Reading the interface of an antibody on an HTH araC/xylS-type domain

The residue to notice on this target is a histidine in an exposed loop, just after a proline and between two helical stretches. The target is an HTH araC/xylS-type domain-containing protein, of a family whose helix-turn-helix domains typically bind DNA. The binder is an antibody Fv, with a heavy chain (HC) and a light chain (LC), each numbered sequentially from its first residue. All structures and binding effects here are computed; none is a laboratory measurement.

Target sequence: MKEKRVSALNAEIAEKRRLMRAAYGKACISPTELAAEVGYSPHARFGDMWAQRNGIPPVQLGPRKRVYEIDLVAKAIVQARGMC
Starting binder sequence: VH: QVQLVQSGAEVKKPGSSVKVSCKASGGTISDFTISWVRQAPGQGLEWMGWIDPYDGETNYAQKFQGRVIITADESSNTAYMELNSLKSEDTAVYYCAKLEDPSGDPEDGEYNNALDIWGQGTMVTVSS VL: DIVLTQTPLSLPVSLGDQASISCRSSQSFNPYSPGRKVHWYLQKPGQSPKLLIYKVSNRASGVPDRFSGSGSGTDFTLKISRVEAEDLGVYFCSQLGYPARITFGAGTKLELK

The two are predicted to dock like this:
Amino acid sequence: MKEKRVSALNAEIAEKRRLMRAAYGKACISPTELAAEVGYSPHARFGDMWAQRNGIPPVQLGPRKRVYEIDLVAKAIVQARGMC
Amino acid sequence: QVQLVQSGAEVKKPGSSVKVSCKASGGTISDFTISWVRQAPGQGLEWMGWIDPYDGETNYAQKFQGRVIITADESSNTAYMELNSLKSEDTAVYYCAKLEDPSGDPEDGEYNNALDIWGQGTMVTVSS
Amino acid sequence: DIVLTQTPLSLPVSLGDQASISCRSSQSFNPYSPGRKVHWYLQKPGQSPKLLIYKVSNRASGVPDRFSGSGSGTDFTLKISRVEAEDLGVYFCSQLGYPARITFGAGTKLELK
């Protein structure tokens, strides 16, 4: 039973990753894009807040530029929804 | 309460550019995202793009990619939309609008991505 | 990109009528987010659009309770229980699409018969 539920969850994660990679055309998204992805106004503060709350580490590209890996974001989104 | 005040009407020739300003008051422009929306006479609303002035990130509608430049200037608390290579089809009222304020705790649905405050609009007429 | 289809495009009414406006989203690709929330705007003649209903069913400040919104998935509805003269204008639905792009419906003009 746990193995079937874990397998279904992994399939959902894979599909969400596929959808996001196709939609954005890249492997990483900005904090602003992340905010919009989870239903908030597209603003960096909301994206960063959501990522911190969900344990997603940023990829720092410069002093004021960070991005988040789609594969981690998608997994977190599916796992958060699956808990309900 | 945030208010958005836009620059005045403009008359332009085809092939030229226009830059419309949107000055915020009652709030700091870097605290919210600004969207630009236009409306041709007698037509519906057409989203052009948004800017997150906090980090300067933009997202443009595909139709305007390569012709529109959206910017923000924190020192003047003003956002700008520049549309290049104007055509008669670009004759429209151009609005700036604020996306819901991201301040506070966005969980539990008090915050959303609606356009809650709109500027008064700027008529841009493109005529030969 | 998402397409929002509004019906009808023109809705002639008499004052006191009930009015109903539909908005359908082409979005079918995100089973892991409850359907993206639809917002409604009213543009009265000569005015900027104003937020009327946000997140499907929540009335913006100052909006009378004769306005109600409903819907889920891809189908959303705005209802006016008794149309008043101040309600005339063009109604737009809107959605933050995927990825992060805003889309408007074509509008529904509520006008007197």

The histidine is target His43, beside Pro42. In the starting model, HC Ser30, Asp52 and Tyr54 touch His43, while HC Thr33, Trp50 and Leu99 meet Pro42. The light chain covers a helical face around target Lys16, Ala23, Glu37 and Val78. Each design below changes the working design, which is replaced only when a design is predicted to bind better.

The first design is HC Tyr54Asp/HC Asp105Phe. Tyr54 packs against target His43 and Ala44; Asp105 has no steady target contact. Is the predicted effect of this pair on affinity positive, negative or null?
Prediction: Negative, by a plain margin, so the working design stays. Asp54 still packs on His43 but loses Ala44, and Phe105 finds no steady partner. The smaller, charged Asp54 probably covers less of the loop, though Phe105 may share the blame.

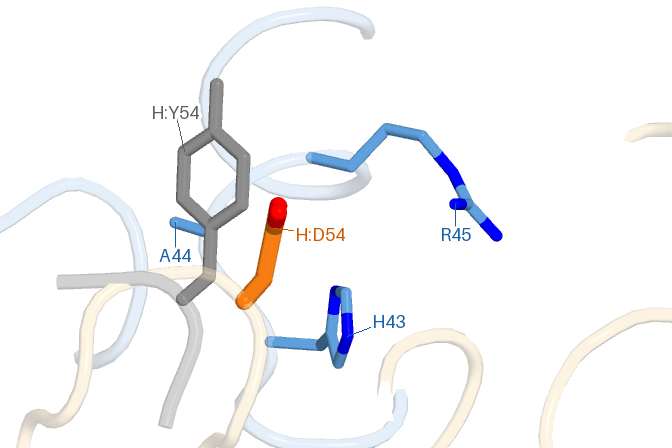
Close-up of HC Tyr54Asp near target His43, Ala44 and Arg45, with the old side chain gray, the new one orange and the target's residues blue. Only one of the repeated predictions is pictured each time, with dashes for its possible hydrogen bonds; the text counts only contacts that most of the models share.

Next comes LC Tyr32Asp. Tyr32 packs on target Glu12, Lys16, Val78 and Arg81. How does predicted binding shift, if at all, with this variant?
Prediction: It shifts downward, plainly, and Tyr32 is kept. Asp32 gains salt bridges with Lys16 and Arg81 and packs on Ile77, but no longer packs on Val78. The likely reason is that the new charge pairs do not repay the lost nonpolar contact.

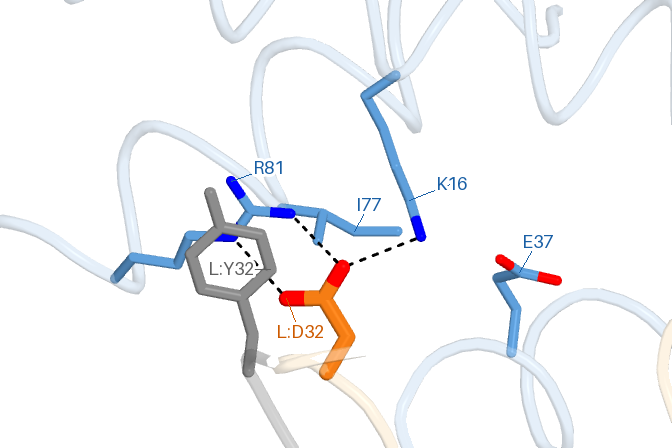
Close-up of LC Tyr32Asp, the old binder laid onto the new pose, with target Lys16, Glu37, Ile77 and Arg81.

Now take HC Asn113His. The Asn113 side chain hydrogen-bonds to the backbone of target Gly39. True or false: relative to the working design, this substitution is predicted to favor binding.
Prediction: False; it would plainly disfavor binding, and Asn113 remains. The His113 side chain hydrogen-bonds to the backbone of Tyr40 instead and packs on Gly39. These contacts do not explain the drop; the larger ring may simply fit less well.

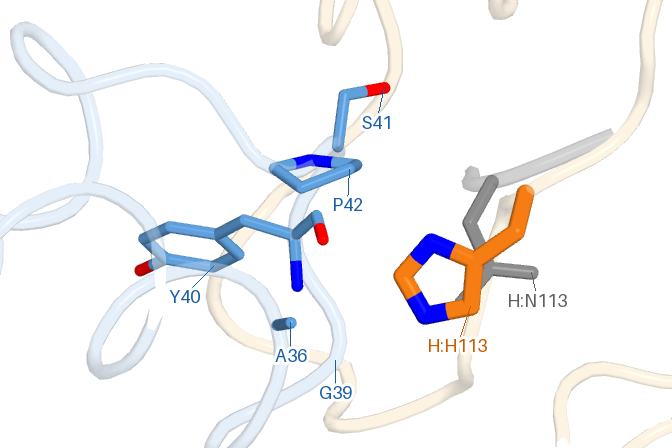
Close-up of HC Asn113His with target Ala36, Gly39, Tyr40, Ser41 and Pro42.

Consider HC Leu99Asn/HC Glu107Trp. Leu99 packs on target Pro42, and Glu107 on Arg53. Is the predicted effect on affinity positive, negative or null?
Prediction: Null, so neither change is carried forward. Asn99 packs on Ser41 and Pro42, while Trp107 only grazes Ala80 and Arg81. Small gains and losses may cancel, but the pair cannot be separated.

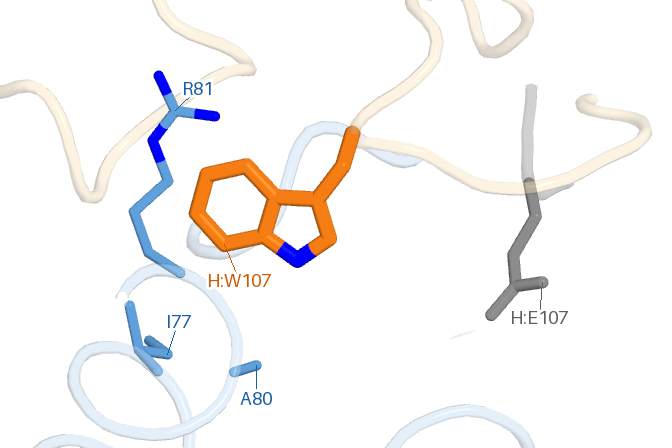
Close-up of HC Glu107Trp, the old binder laid onto the new pose, with target Ile77, Ala80 and Arg81.

A four-part design follows: HC Phe32Pro/HC Asp52Thr/HC Gly104Val/LC Arg36Met. Asp52 hydrogen-bonds to target Thr32, His43 and the backbone of Ala44; Phe32 grazes His43; the other two have no steady contact. How would predicted binding shift, if at all?
Prediction: It shifts downward, plainly, and all four are dropped. Thr52 keeps only the Thr32 hydrogen bond. Pro32 packs on His43, Val104 grazes Phe46 and Met36 touches nothing steadily. Losing the acid at 52 is a plausible cause, but not an isolated one.

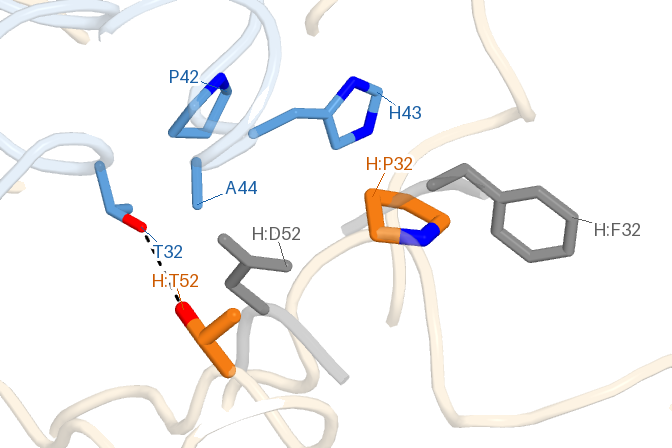
Close-up of HC Asp52Thr and HC Phe32Pro with target Thr32, Pro42, His43 and Ala44.

The next design is HC Asp52Gly/HC Pro102Glu/HC Asp105Ser/LC Tyr98Lys. Asp52 has the contacts just described, Pro102 packs on target Phe46, and Asp105 has no steady partner. Tyr98 packs on Met20, Ala23 and Glu37 and hydrogen-bonds to Glu37. True or false: this design is predicted to favor binding.
Prediction: False; it would disfavor binding by a large margin, and the working design is unchanged. The model finds no dependable placement, so there are no new contacts to read. Swapping an aromatic ring for a charged chain at 98 and removing the acid at 52 could both hurt; their shares are unknown.

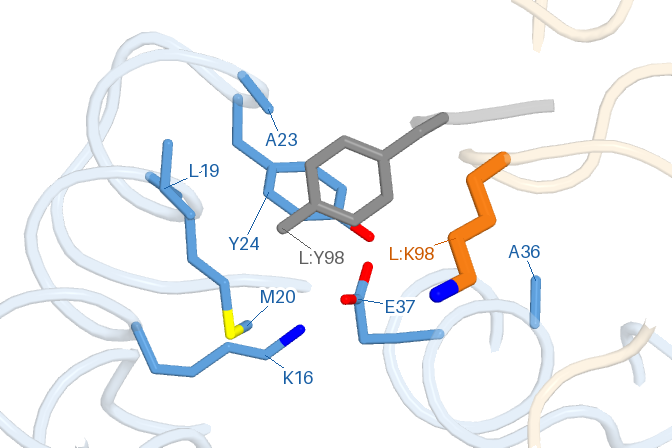
Close-up of LC Tyr98Lys with target Lys16, Leu19, Met20, Ala23, Tyr24, Ala36 and Glu37.

HC Thr33Val is a single substitution. The Thr33 side chain hydrogen-bonds to the backbone of target Pro42 and packs on that proline. Is its predicted effect on affinity positive, negative or null?
Prediction: Negative, and the drop is large; Thr33 stays. No reliable pose emerges for Val33. Valine is close to threonine in size but has no hydroxyl, so the lost hydrogen bond is the likely cause.

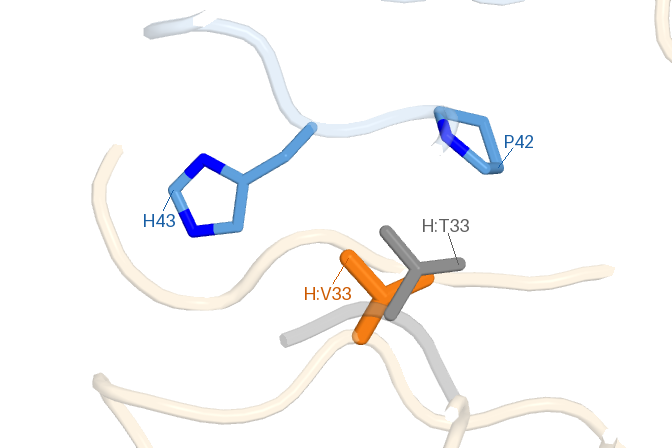
Close-up of HC Thr33Val with target Pro42 and His43.

In LC Phe29Ile, the original Phe29 only grazes target Leu19. How does predicted binding shift, if at all, with this variant?
Prediction: It doesn't shift, and Phe29 is retained. Ile29 has no steady target contact. The side chain probably matters little because it sits at the edge of the interface.

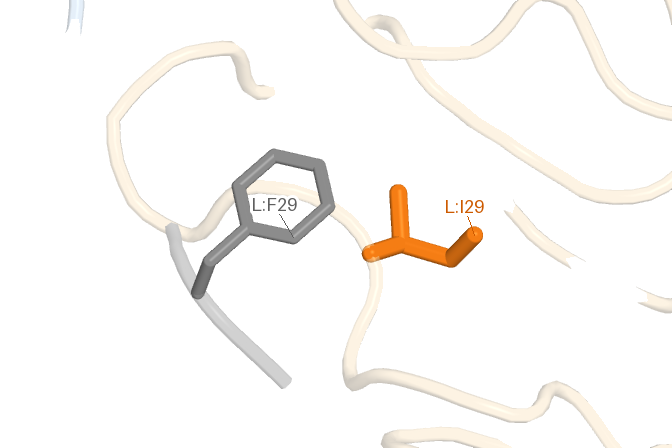
Close-up of LC Phe29Ile, the old binder laid onto the new pose, with no target residue close enough to be drawn.

Now HC Glu100Pro. Glu100 hydrogen-bonds to target Ser41 through its backbone; its side chain has no listed partner. True or false: this substitution is predicted to favor binding.
Prediction: True, by a plain margin, and Pro100 joins the working design. The backbone hydrogen bond to Ser41 survives, and LC Arg36 now forms a salt bridge with target Glu37. Shedding an unpaired negative charge may help.

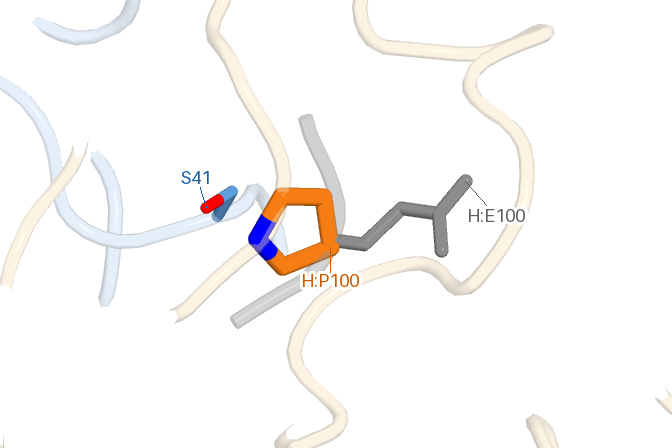
Close-up of HC Glu100Pro with target Ser41.

On that new background comes LC Tyr98Phe. Tyr98 now packs on target Ala23 and Glu37, with no hydrogen bond listed. Is the predicted effect on affinity positive, negative or null?
Prediction: Null, so Tyr98 is kept. Phe98 packs on Leu19, Met20, Ala23 and Glu37, while the LC Arg36 salt bridge disappears. The aromatic ring seems to matter more here than the hydroxyl.

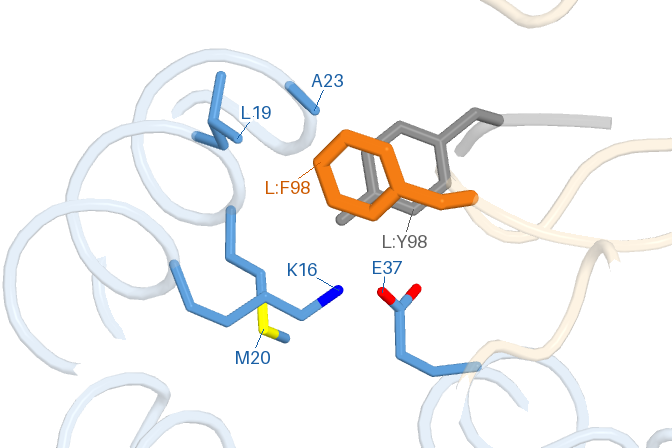
Close-up of LC Tyr98Phe with target Lys16, Leu19, Met20, Ala23 and Glu37.

HC Thr33Tyr/LC Arg36Lys is next. The Thr33 side chain hydrogen-bonds to the backbone of target Pro42, and Arg36 forms a salt bridge with Glu37. How would predicted binding shift, if at all?
Prediction: It shifts downward, by a large margin, and both changes are discarded. No trustworthy pose results. Lysine keeps the positive charge, so the much bulkier Tyr33 is the likelier problem, though the pair leaves this unproven.

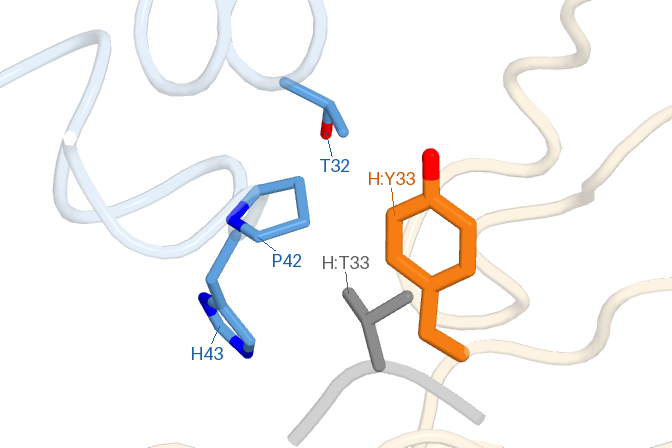
Close-up of HC Thr33Tyr with target Thr32, Pro42 and His43.

Another four-part design is HC Thr33Trp/HC Trp50Asp/HC Asp105Pro/LC Ala100Tyr. Thr33 keeps its Pro42 hydrogen bond, Trp50 packs on target Thr32, Asp105 forms a salt bridge with Arg53, and Ala100 grazes Tyr24 and Ala36. True or false: it is predicted to favor binding.
Prediction: False; it would strongly disfavor binding, and the working design holds. The modelled complex has no settled arrangement. Bulk at 33, or the loss of the Trp50 ring or the Asp105 charge, might be responsible; nothing separates them.

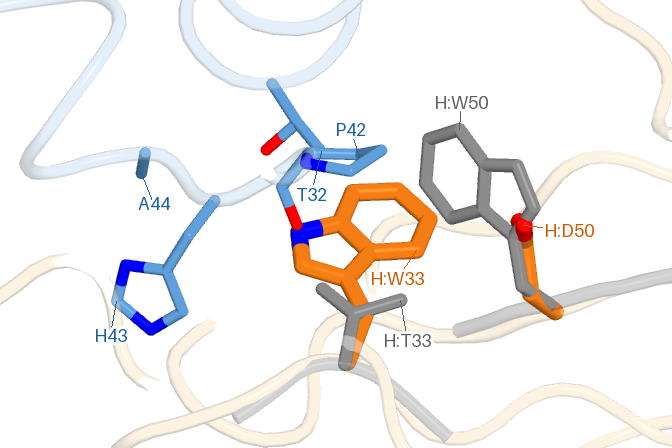
Close-up of HC Thr33Trp and HC Trp50Asp, the variant laid onto the earlier design's pose, with target Thr32, Pro42, His43 and Ala44.

Turn to HC Asp55Ser. Asp55 only grazes target Pro31, Thr32, Ala44 and Arg64. Is the predicted effect on affinity positive, negative or null?
Prediction: Positive, by a plain margin, and Ser55 is carried forward. Ser55 hydrogen-bonds to Thr32, and neighboring HC Glu57 hydrogen-bonds to Ser30 and Thr32. A small, neutral hydroxyl side chain probably suits this polar patch better than an acid.

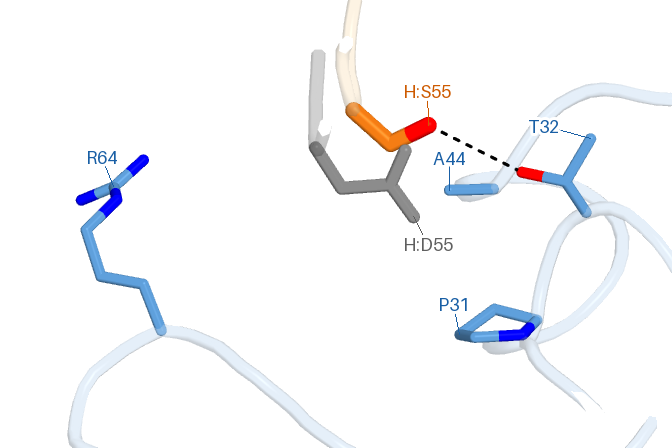
Close-up of HC Asp55Ser with target Pro31, Thr32, Ala44 and Arg64.

HC Glu107Arg/LC Arg36Tyr follows. Glu107 has no steady target contact now, while Arg36 has its salt bridge with target Glu37. How does predicted binding shift, if at all?
Prediction: It doesn't shift, and the originals stay. Neither Arg107 nor Tyr36 makes a steady contact. The Arg36 salt bridge may therefore be worth little, although a gain at 107 could be hiding its loss.

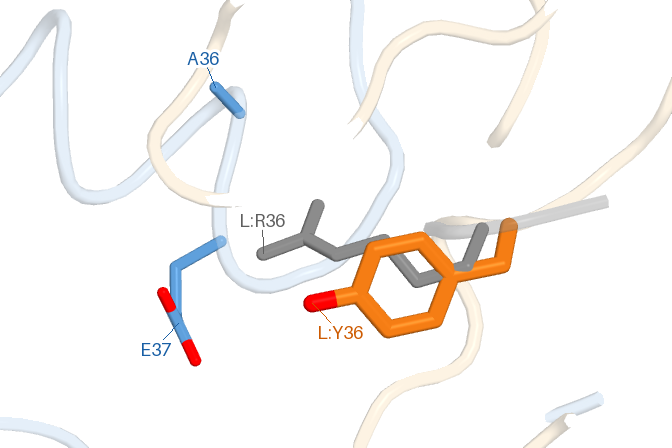
Close-up of LC Arg36Tyr with target Ala36 and Glu37.

In HC Leu99Val/HC Gly109Ser, Leu99 packs on target Ser41 and Pro42, and Gly109 grazes Tyr40. True or false: this pair is predicted to favor binding.
Prediction: False; it would plainly disfavor binding, so neither is adopted. Val99 packs on Pro42 alone, and Ser109 has no steady contact. The smaller Val99 probably covers less of the loop, but Ser109 may contribute.

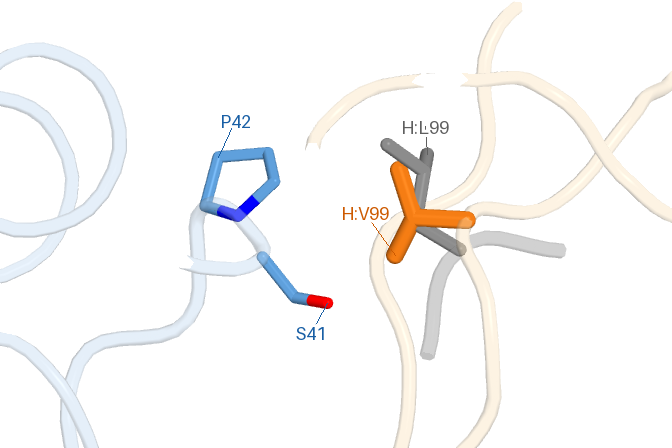
Close-up of HC Leu99Val with target Ser41 and Pro42.

Position 99 returns in HC Leu99Tyr/LC Val56Ile. Leu99 packs on target Ser41 and Pro42; Val56 has no steady target contact. Is the predicted effect on affinity positive, negative or null?
Prediction: Positive, by a plain margin, and both enter the working design. Tyr99 packs on Pro42, Ile56 still touches nothing steadily, and HC Pro106 regains packing on Tyr40 and Phe46. An aromatic ring against proline is a plausible source of the gain, though the pair is untested apart.

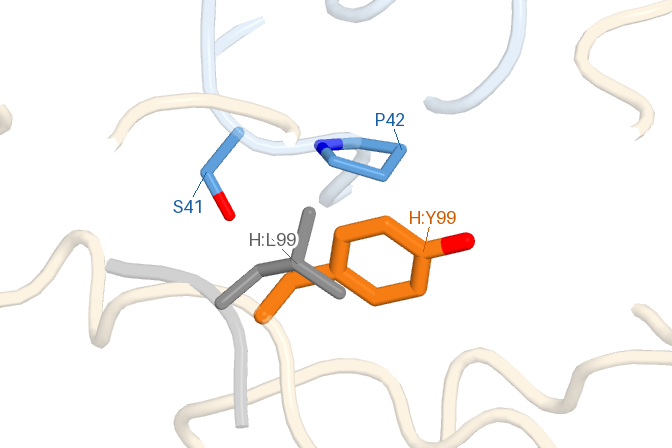
Close-up of HC Leu99Tyr with target Ser41 and Pro42.

Now HC Pro106Leu/HC Glu107Ser/LC Tyr32Leu/LC Pro99Ala. Pro106 packs on target Tyr40, Phe46 and Met49; Glu107 has no steady contact; Pro99 packs on Tyr24. Tyr32 hydrogen-bonds to Glu12, packs on Glu12, Val78 and Arg81, and bonds to Lys16 through its backbone. How would predicted binding shift, if at all?
Prediction: It shifts upward, plainly, and all four are adopted. Leu32 keeps the Lys16 backbone bond and the packing on Val78 and Arg81. Ala99 gains a backbone hydrogen bond to Tyr24, while Leu106 and Ser107 make no steady contact. Leu32 may work because it stays nonpolar beside Val78, but no single change can claim the gain.

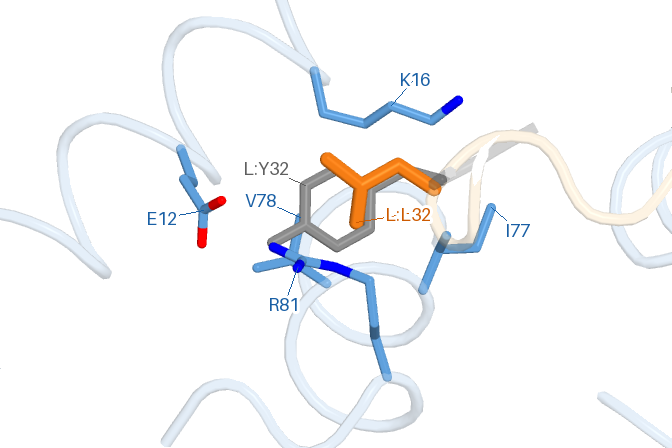
Close-up of LC Tyr32Leu with target Glu12, Lys16, Ile77, Val78 and Arg81.

LC Leu96Arg changes a residue that grazes target Ala36 and Pro42. True or false: it is predicted to favor binding.
Prediction: False; it would plainly disfavor binding, and Leu96 stays. The Arg96 side chain hydrogen-bonds to the backbone of Ala36 and packs there, but HC Asn112 loses its backbone bonds with Gly39 and Ser41. A large charged side chain probably suits this small, nonpolar spot poorly.

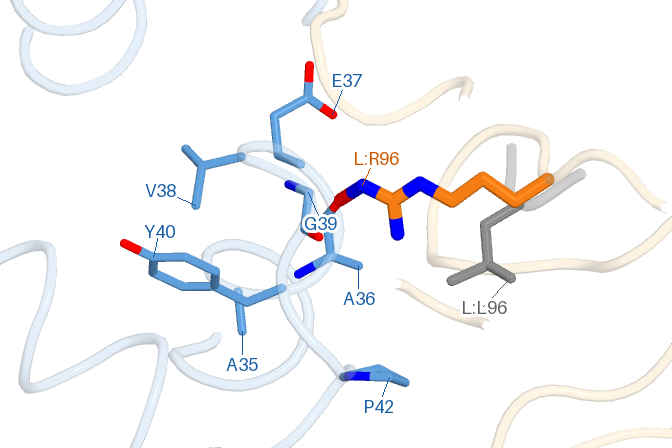
Close-up of LC Leu96Arg with target Ala35, Ala36, Glu37, Val38, Gly39, Tyr40 and Pro42.

The overall best is therefore the design that adds HC Pro106Leu/HC Glu107Ser/LC Tyr32Leu/LC Pro99Ala to the earlier gains: HC Glu100Pro, HC Asp55Ser and HC Leu99Tyr/LC Val56Ile. It is predicted to bind far better than the starting binder.

Final binder sequence: VH: QVQLVQSGAEVKKPGSSVKVSCKASGGTISDFTISWVRQAPGQGLEWMGWIDPYSGETNYAQKFQGRVIITADESSNTAYMELNSLKSEDTAVYYCAKYPDPSGDLSDGEYNNALDIWGQGTMVTVSS VL: DIVLTQTPLSLPVSLGDQASISCRSSQSFNPLSPGRKVHWYLQKPGQSPKLLIYKISNRASGVPDRFSGSGSGTDFTLKISRVEAEDLGVYFCSQLGYAARITFGAGTKLELK

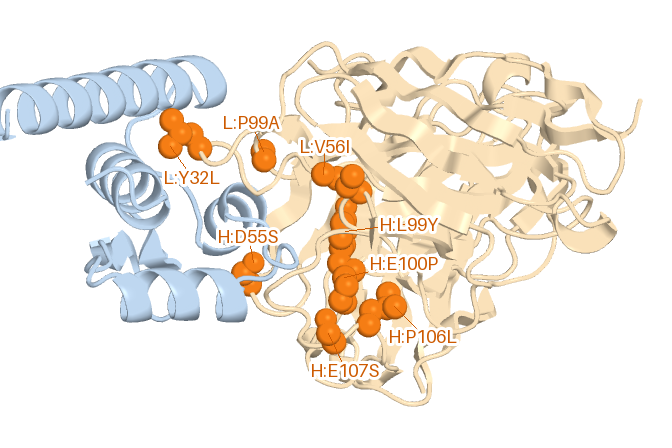
The whole final complex, target pale blue and binder pale orange, with the side chains that differ from the start as orange spheres.

What does this target want from a binder? Around target Pro42 and His43, the predictions favor a small hydroxyl side chain at HC 33: valine alone undoes the pose, and the designs with tyrosine or tryptophan there fail too. They favor an aromatic ring at HC 99, where tyrosine comes with a gain, asparagine with no change and valine with a loss, each alongside another substitution. HC Asp52 is best kept, since both designs replacing it do worse, though neither isolates it. Serine at HC 55 and proline at HC 100 are each supported by a single change, as is keeping Asn113.

On the helical face, LC 98 wants an aromatic ring, with or without a hydroxyl; lysine appears only in a failed combination. LC 32 should stay nonpolar beside Val78, where aspartate alone is unfavorable, and LC 96 should not become arginine. Charge still has a place where it meets its opposite: in the final model, HC Asp31 pairs with target Arg45 and HC Glu110 with Arg53. The contacts to avoid are bought ones, where a new charge or extra bulk costs a fit the interface already has.